Nanobody replacements against a DUF3221 domain-containing protein from Sporosarcina

The target was a DUF3221 domain-containing protein from Sporosarcina, numbered sequentially along the chain shown: MDGRGSYTVSTDIITGVIEIGHDFLKTGQQKKLEKQFPDYALNFKQDGRMVAEPGQSAIIKPKENETKTPAEEGGFVLETSDGSFFVAGGTEGATDYSFPEANQLTVGRRVRVEATGGIAESYPAQGAAKFVEILPDYHPVNAVLSESQAVAKAIQQNTRDFIVIEKVRYEATRSVWILTLNDERMIEIEDR
The starting nanobody, numbered the same way, was: QVQLQESGGGLVQAGGSLRLSCAASGNTSSIYSMGWYRQAPGKEREFVAAIRSDGTTDYADSVKGRFTISRDNAKNTVYLQMNSLKPEDTAVYYCASGLGTYWGQGTQVTVSS

Modelled complex:
Amino acid sequence: MDGRGSYTVSTDIITGVIEIGHDFLKTGQQKKLEKQFPDYALNFKQDGRMVAEPGQSAIIKPKENETKTPAEEGGFVLETSDGSFFVAGGTEGATDYSFPEANQLTVGRRVRVEATGGIAESYPAQGAAKFVEILPDYHPVNAVLSESQAVAKAIQQNTRDFIVIEKVRYEATRSVWILTLNDERMIEIEDR
Amino acid sequence: QVQLQESGGGLVQAGGSLRLSCAASGNTSSIYSMGWYRQAPGKEREFVAAIRSDGTTDYADSVKGRFTISRDNAKNTVYLQMNSLKPEDTAVYYCASGLGTYWGQGTQVTVSS
Repeated sequence: MDGRGSYTVSTDIITGVIEIGHDFLKTGQQKKLEKQFPDYALNFKQDGRMVAEPGQSAIIKPKENETKTPAEEGGFVLETSDGSFFVAGGTEGATDYSFPEANQLTVGRRVRVEATGGIAESYPAQGAAKFVEILPDYHPVNAVLSESQAVAKAIQQNTRDFIVIEKVRYEATRSVWILTLNDERMIEIEDR
Repeated sequence: QVQLQESGGGLVQAGGSLRLSCAASGNTSSIYSMGWYRQAPGKEREFVAAIRSDGTTDYADSVKGRFTISRDNAKNTVYLQMNSLKPEDTAVYYCASGLGTYWGQGTQVTVSS
């Protein structure tokens, strides 16, 4: 095993079946386990994607770089460093992820994170990213800025106040981006 | 988790200098931008200086030209060099990181006239 996979083991008290949830076992490995434990009924369920192959990126790019439809999935990359990134907002809880390719992520961009193993409960939560899916960037038809550009600008303009962005919307009648923070304050970014 | 510990505060005469240190321990890969803030008695906490992940810096207008923030990544330590100190610089100085998640306990700086 490559050491980056995870698994769960459970038993069904009524049937006696042992369920093995995993994100890494190949068919040959499953057959090996069945041979090693012939007196048990084993049911293998893949609960996630396997780790990236050597030499391949763990960043998953979208089919379309932009979308004209407001996004609700994922969270915003709010900061990166060498080997980690911070995400919050949308459907992502505030989480600090270890991730070797973190410096390739773009601040302001929506991402969906598939974690390796558990997430430590704290604020922010802490985990390891197995894969990071970059989501299409929302760019309204008449907007100058995309969502990711508006988020990045808000962070850049507010570095003295540690801001955590929860929601973002474009208000076309006023040509402004409205960002709602985790403490319910609002920031307006002019669409220019 | 990251723990921040300030040091280097003390009593100094006006015009003097002090260097504050902020040592980080724990999961130091989660240290992003770091900053210094201060709070004088009866006043709200105010921004002093910050150093970003890319090494760029920002300073409050009241300290520009007198204070310098720097970072030693090998020691996981951020410094605040304070020159030409004034009585109005008297405050408890706090180090912060992790988008405001991690704060030190503070170090007292007292500038006498």
All the structures here, and all the changes in binding, came from a computational model's scoring of predicted interfaces; nothing was measured.

1. The first variant carried Y102L, near the end of CDR3, and its predicted binding was unchanged from the starting nanobody. The binder's Tyr102 had made a side-chain hydrogen bond to the target's Gln126. Leu102, which has no polar group to offer, made no lasting contact with the target. Elsewhere, the binder's Asp58 now also packed against the target's Arg160. The lost hydrogen bond had probably contributed little to the predicted binding. The starting nanobody stayed on as the parent sequence.

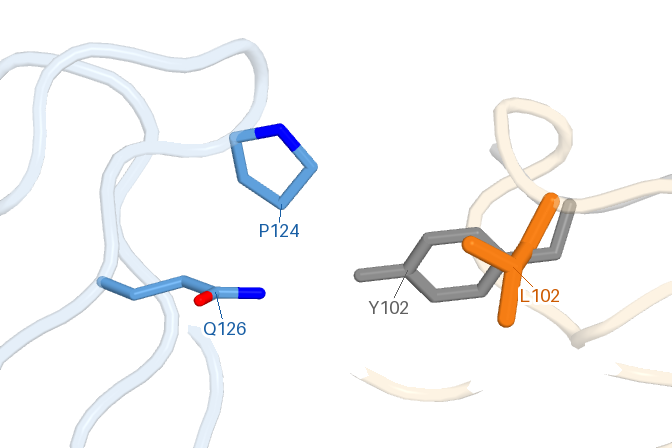
Close-up of Y102L with the target's Pro124 and Gln126 drawn; the old side chain is gray, the new one orange and the target's residues blue. Each close-up shows one of several predicted models, with close polar atoms joined by dashes; the description keeps to bonds found in a majority of the models.

2. Next came D58Y, in CDR2, and predicted binding was reduced. In the parent sequence, the binder's Asp58 formed a salt bridge with the target's Arg160, pairing a negative charge with a positive one. For Tyr58 the model returned no placement reliable enough to read, so its new contacts can't be described. A likely reason for the drop is that tyrosine has no charge with which to answer Arg160. The parent sequence was kept, with Asp58 in place.

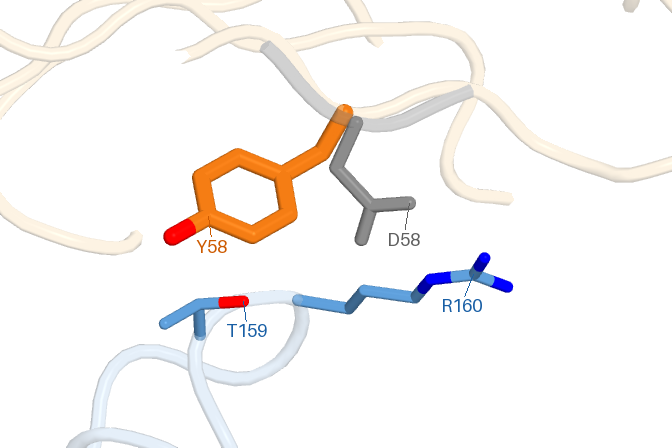
Close-up of D58Y, the variant laid onto the earlier design's pose, with the target's Thr159 and Arg160 drawn.

3. R52L was also a CDR2 replacement, and with it predicted binding was improved. The binder's Arg52 had both hydrogen-bonded to the target's Thr159 and packed against it. Leu52 gave up the hydrogen bond but kept the packing. One plausible reading is that an uncharged, greasy side chain suited this contact better than a charged one, which has to give up water to sit against a protein surface. Leu52 was carried forward into a new parent sequence.

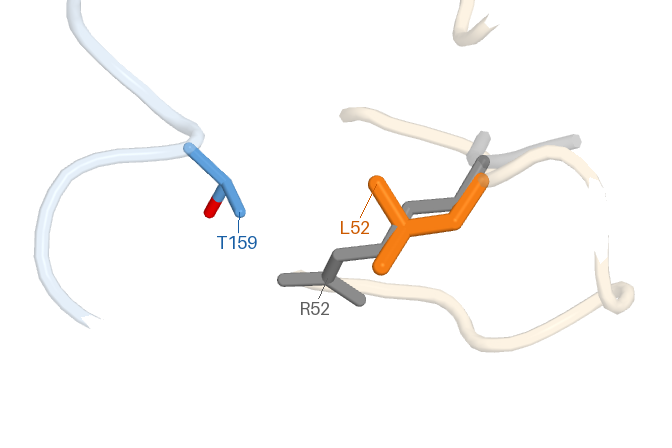
Close-up of R52L with the target's Thr159 drawn.

4. The following variant combined Y32H/G100S, one replacement in CDR1 and one in CDR3, and its predicted binding was reduced. Tyr32 was the binder's broadest contact. It lay against the target's Glu79, Thr80, Ser81, Ser84, Phe85, Phe86 and Asp96, with side-chain hydrogen bonds to Ser84, to Asp96 and to the backbone of Phe85. Gly100 had only brushed the target's Phe162. The model gave no dependable placement for the variant, and with two replacements made together, the loss can't be assigned to either. The parent sequence was unchanged.

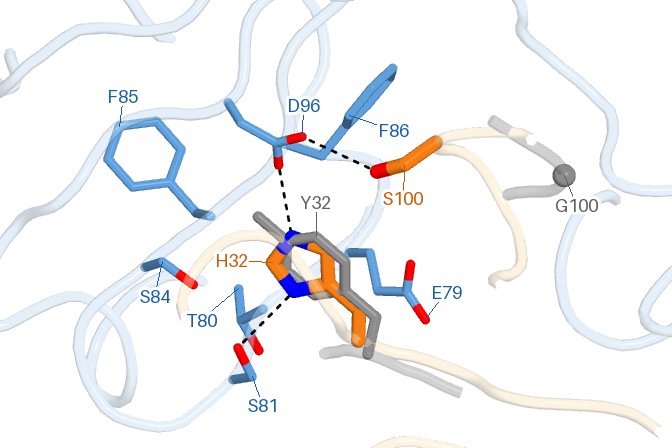
Close-up of Y32H/G100S with the target's Glu79, Thr80, Ser81, Ser84, Phe85, Phe86 and Asp96 drawn.

5. G35D fell at the end of CDR1, and predicted binding was greatly reduced. The binder's Gly35 had no side chain and made only a glancing contact with the target's Phe162. Once again the model offered no placement to trust, so what Asp35 did at the interface is unknown. The inference is a general one: a larger, negatively charged side chain was probably unwelcome so close to an aromatic ring. Gly35 remained in the parent sequence.

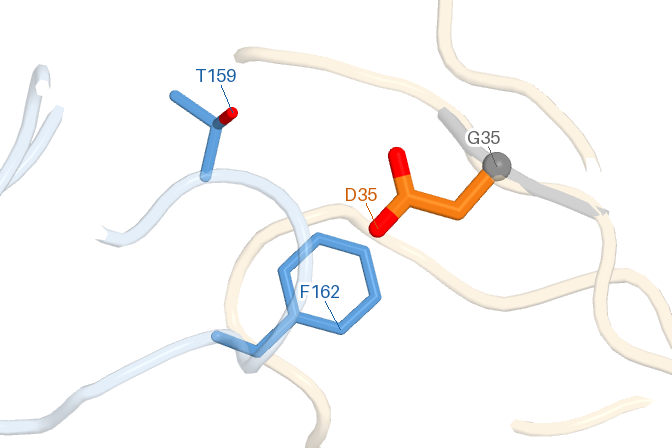
Close-up of G35D, the variant laid onto the earlier design's pose, with the target's Thr159 and Phe162 drawn.

6. One position earlier in CDR1, the next variant carried M34S, and predicted binding was improved. Neither the binder's Met34 nor its replacement, Ser34, held a lasting contact with the target. The differences appeared elsewhere: the binder's Asp58 gained a hydrogen bond to the target's Thr159 and packed against Arg160, while the binder's Thr101 packed against Phe86. Those gains accompanied the improvement, but nothing at position 34 itself explains it. Ser34 joined Leu52 in the parent sequence.

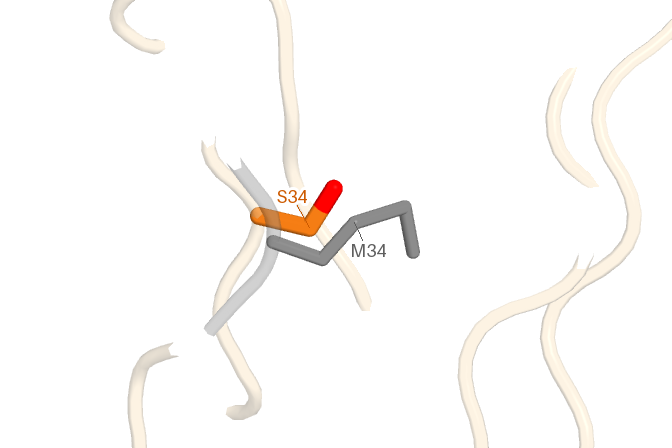
Close-up of M34S, where no target residue is close enough to be drawn.

7. Y32H was then tried by itself, and predicted binding was reduced. His32 still packed against the target's Glu79, Ser84, Phe85 and Asp96, and it kept a hydrogen bond to Asp96. It lost the packing on Thr80, Ser81 and Phe86, along with the hydrogen bonds to Ser84 and to the backbone of Phe85. Histidine is aromatic too, but its smaller side chain probably couldn't cover as much of this surface. Tyr32 was retained.

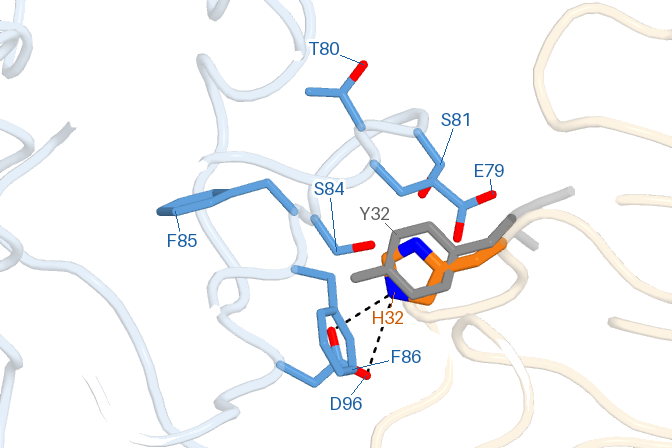
Close-up of Y32H with the target's Glu79, Thr80, Ser81, Ser84, Phe85, Phe86 and Asp96 drawn.

8. The replacement beside it in CDR1 was S33G, and predicted binding was reduced. The binder's Ser33 had met the target's Glu79 twice, with one hydrogen bond from its backbone and another from its side chain. Gly33 kept the backbone bond and lost the other, since glycine has no hydroxyl group. That missing polar contact with an acidic residue is the likeliest reason for the drop. The parent sequence kept Ser33.

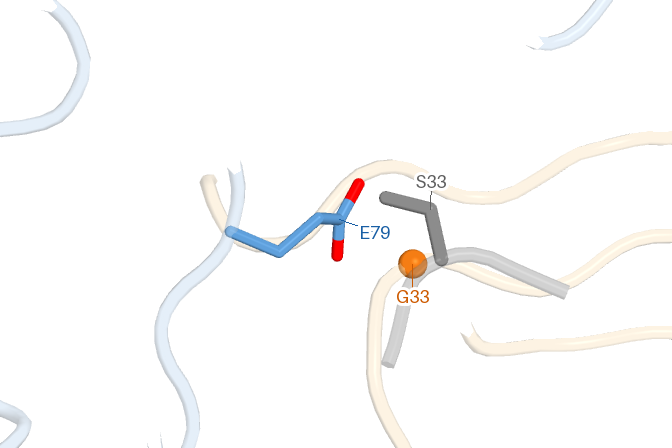
Close-up of S33G with the target's Glu79 drawn.

9. N27D/L52V paired a CDR1 replacement with a CDR2 one, and predicted binding was reduced. The binder's Asn27 had made only slight contact with the target's Gln126, and Asp27 made none that lasted. Leu52 had packed against Thr159, whereas Val52 did not, perhaps because valine is shorter. The binder's Asp58 also lost its hydrogen bond to Thr159, while Gln1 gained one to the target's Ser122. The variant doesn't show which replacement did the harm, and neither was carried forward.

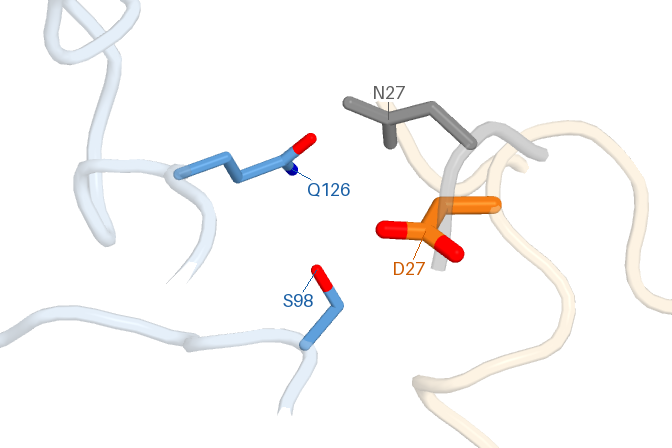
Close-up of N27D with the target's Ser98 and Gln126 drawn.

10. S53H placed a larger, ring-bearing side chain in CDR2, and predicted binding was reduced. The binder's Ser53 had only grazed the target's Glu79 and Thr80, and His53 did the same, so the contacts at this position don't account for the result. Farther away, the backbone of the binder's Ile31 lost a hydrogen bond to Ser81, and the binder's Tyr102 no longer packed against Asp96. The bulkier histidine may have disturbed its surroundings. Ser53 stayed.

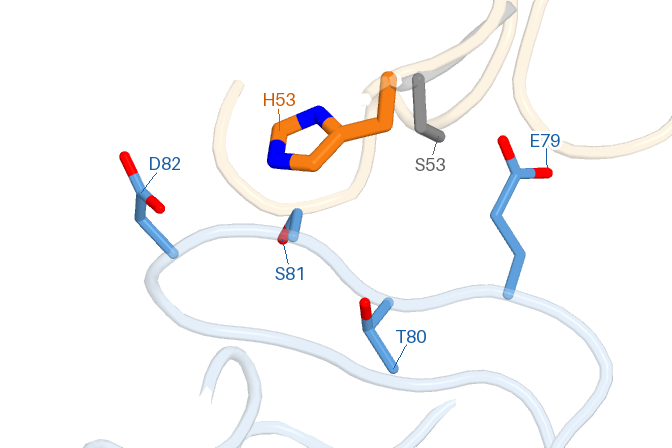
Close-up of S53H with the target's Glu79, Thr80, Ser81 and Asp82 drawn.

11. T56I/G98R joined a CDR2 replacement to one in CDR3, and predicted binding was improved. Position 56 had no lasting contact before or after. At position 98, glycine had barely reached the target's Phe86. Arg98 formed a salt bridge with Glu79, packed against Phe86 and Phe162, and hydrogen-bonded through its side chain to the backbone of Ile163. The binder also shifted on the target: its Ser30 gained a hydrogen bond to Ser81 and its Ser33 packed against Phe162, while Asp58 lost its hydrogen bond to Thr159 and its packing on Arg160. Arginine's positive charge suited Glu79, which makes it the likelier contributor, though the two replacements were never separated. Both entered the parent sequence.

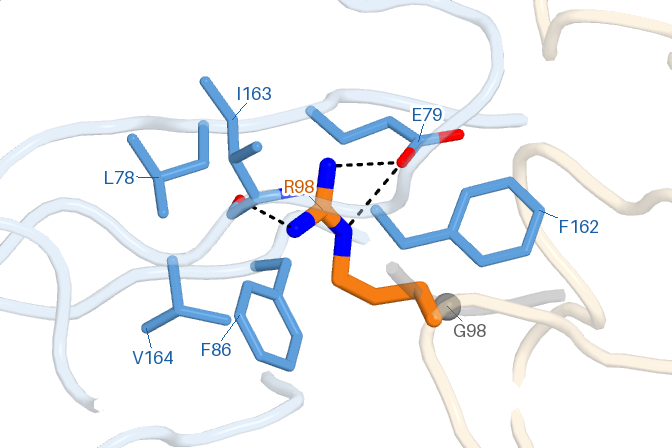
Close-up of G98R with the target's Leu78, Glu79, Phe86, Phe162, Ile163 and Val164 drawn.

12. S29K was a CDR1 replacement, and predicted binding was reduced. The binder's Ser29 had lightly touched the target's Ser84, Asp96 and Ser98; Lys29 held no lasting contact, despite the acidic residue nearby. The binder shifted again. Its Asp58 regained contact with Thr159 and Arg160, and Arg98 reached the backbone of Asn158, but Ser33 came away from Phe162 and Ser53 lost both its hydrogen bond to Glu79 and its packing there. Lysine's long side chain was perhaps too large for a place where serine sat close. Ser29 was kept.

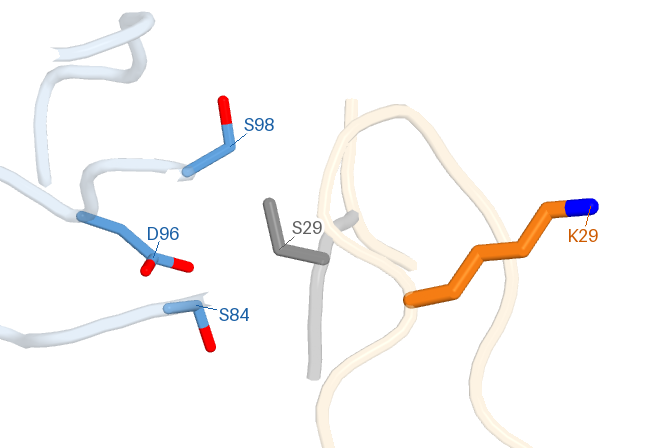
Close-up of S29K with the target's Ser84, Asp96 and Ser98 drawn.

13. Y32H was tested again, now in a parent sequence containing Arg98, and predicted binding was greatly reduced. His32 packed only against the target's Glu79 and hydrogen-bonded to Ser81 and Ser84. Its contacts with Phe85, Phe86 and Asp96 were gone. The binder's Arg98 also lost its packing on Phe162 and its hydrogen bond to the backbone of Ile163, and Ser30 lost its bond to Ser81. As before, the smaller ring probably covered too little of the surface. Tyr32 remained in place.

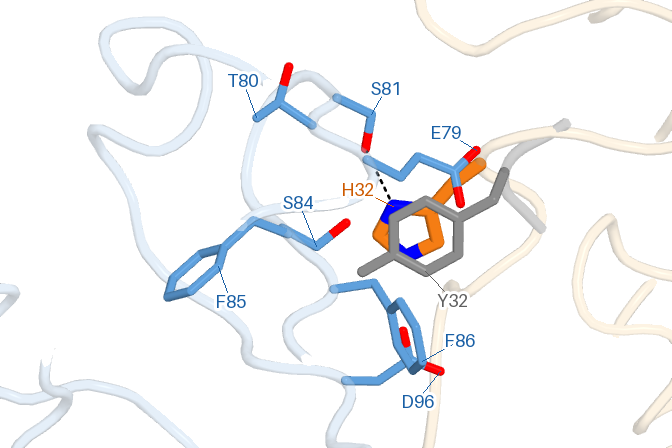
Close-up of Y32H with the target's Glu79, Thr80, Ser81, Ser84, Phe85, Phe86 and Asp96 drawn.

14. In CDR3, the next variant carried T101S, and predicted binding was improved. The binder's Thr101 had packed against the target's Tyr123, while Ser101, one methyl group smaller, made no lasting contact. On contacts alone this looks like a loss, so they don't explain the improvement, and the reason is best left open. Ser101 was carried forward.

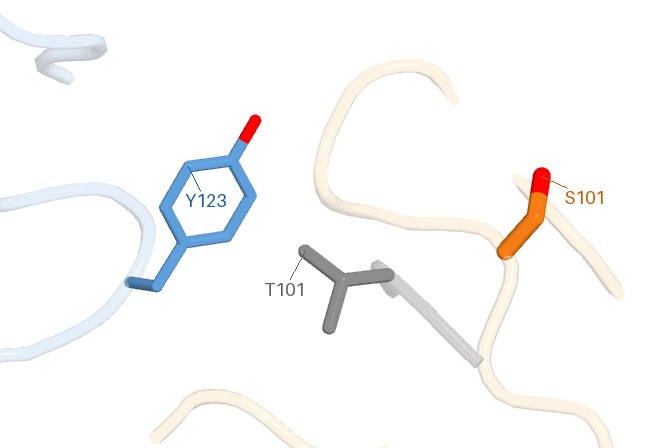
Close-up of T101S with the target's Tyr123 drawn.

15. Y32G/R98N changed CDR1 and CDR3 together, and predicted binding was greatly reduced. Gly32 merely grazed the target's Glu79 and Ser81, where Tyr32 had packed widely and hydrogen-bonded to Ser84, Asp96 and the backbone of Phe85. Asn98 lost the salt bridge with Glu79, the packing on Phe86 and Phe162, and the hydrogen bonds to the backbone of Phe162 and Ile163. The binder shifted as well. Glycine lacks tyrosine's ring and asparagine lacks arginine's charge, so either replacement could have been costly; their shares are unknown. The parent sequence stood.

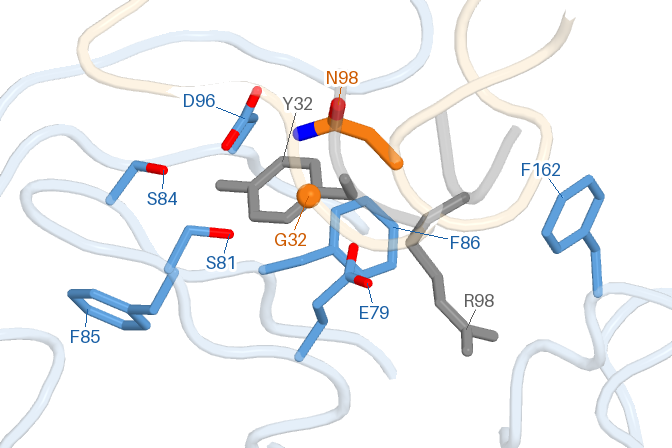
Close-up of Y32G/R98N with the target's Glu79, Ser81, Ser84, Phe85, Phe86, Asp96 and Phe162 drawn.

16. Y32I put an aliphatic side chain at the same CDR1 position, and predicted binding was greatly reduced. Ile32 packed against the target's Glu79 and Ser81 only, and all of tyrosine's hydrogen bonds disappeared. The binder shifted, and although its Leu99 and Tyr102 picked up packing on Phe86 and Pro124, its Ser30 and Ser53 lost hydrogen bonds to Ser81 and Glu79. Isoleucine is greasy but has neither a ring nor a hydroxyl, which probably left the polar part of this surface unanswered. Tyr32 was kept.

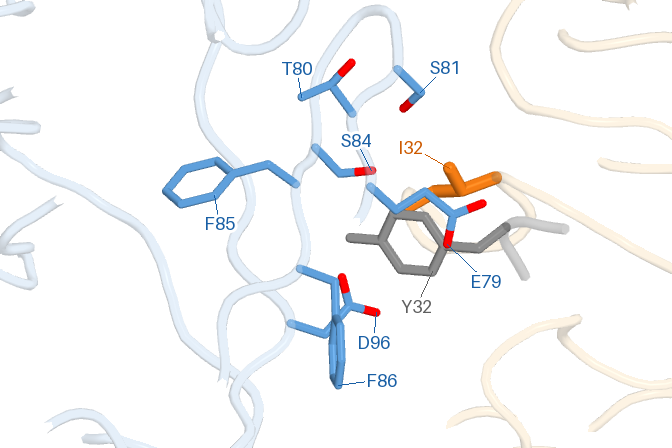
Close-up of Y32I with the target's Glu79, Thr80, Ser81, Ser84, Phe85, Phe86 and Asp96 drawn.

17. S33N returned to the neighboring CDR1 position, and predicted binding was greatly reduced. Asn33 kept the backbone hydrogen bond to the target's Glu79 and packed against that residue, but it lost serine's side-chain hydrogen bond and the packing on Phe162. Nearby, the binder's Ser53 lost its contacts with Glu79, and Leu99 lost its packing on Pro124. Asparagine is polar too, so its greater size is the more likely problem. Ser33 stayed in the parent sequence.

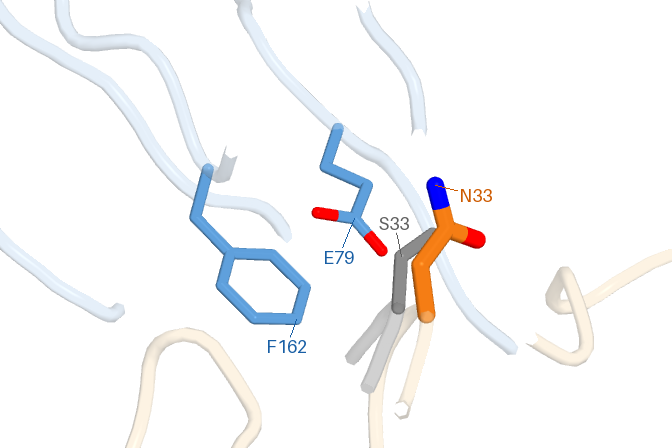
Close-up of S33N with the target's Glu79 and Phe162 drawn.

18. S34Q/A96W paired a CDR1 replacement with one in CDR3, and predicted binding was greatly reduced. Ser34 had only skimmed the target's Phe162, and Gln34 made no lasting contact. Ala96 had packed against Phe162, whereas Trp96 packed against Arg160 and Asp161 instead. The binder shifted, and both Ser33 and Tyr37 lost their packing on Phe162. The much larger tryptophan may have forced that movement, but the two replacements weren't tested apart. Neither was kept.

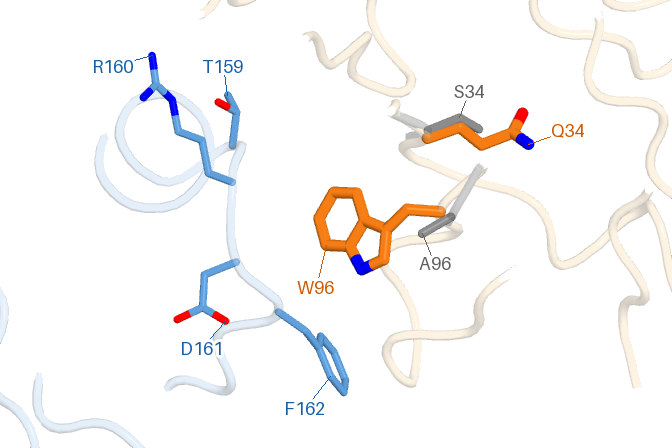
Close-up of S34Q/A96W, the old binder laid onto the new pose, with the target's Thr159, Arg160, Asp161 and Phe162 drawn.

The overall best was therefore the variant that introduced T101S, which also carried R52L, M34S, T56I and G98R. Its predicted binding was greatly improved over the starting nanobody, and the model was confident of its interface. Its sequence was: QVQLQESGGGLVQAGGSLRLSCAASGNTSSIYSSGWYRQAPGKEREFVAAILSDGITDYADSVKGRFTISRDNAKNTVYLQMNSLKPEDTAVYYCASRLGSYWGQGTQVTVSS

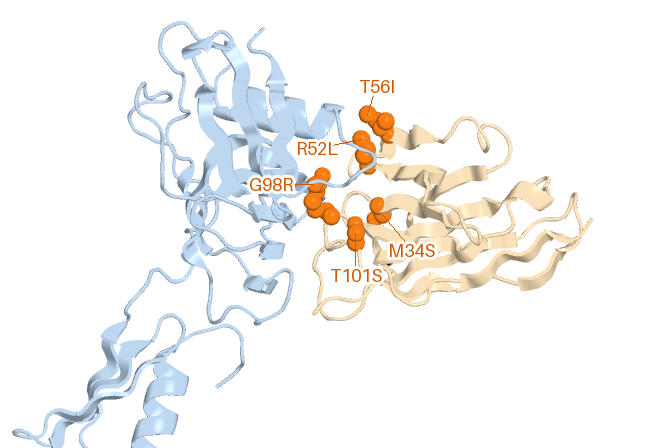
The whole final complex, with the target in pale blue, the binder in pale orange and the side chains that differ from the start as orange spheres.

What did this target want from a binder? The predictions favored tyrosine at position 32, where a broad ring with a hydroxyl met Phe85, Phe86, Ser84 and Asp96 together. Histidine and isoleucine each did worse there on their own. Position 33 called for a small side chain with a hydroxyl: glycine lost the hydrogen bond to Glu79, and asparagine lost both that bond and the contact with Phe162.

Charge mattered at two places. Asp58 paired with the target's Arg160, and uncharged tyrosine was a poor substitute. Arg98 paired with Glu79 and also lay against Phe86 and Phe162. A long, positively charged side chain looked favorable there, with the caution that arginine arrived alongside T56I and was removed only alongside Y32G.

At position 52, leucine against Thr159 was favored over arginine. Valine appeared only in a losing pair, so the case against it is weaker. Serine was favored over lysine at 29, over histidine at 53, over methionine at 34 and over threonine at 101, although the contacts left the last two unexplained. Position 102 was tolerant in the starting nanobody, where tyrosine and leucine came out level.

The predictions advised against shrinking or replacing the ring at 32, enlarging 33, placing a negative charge at 35 and giving up the charge at 58. They also urged caution about bulk at 96, where tryptophan was tried only together with S34Q.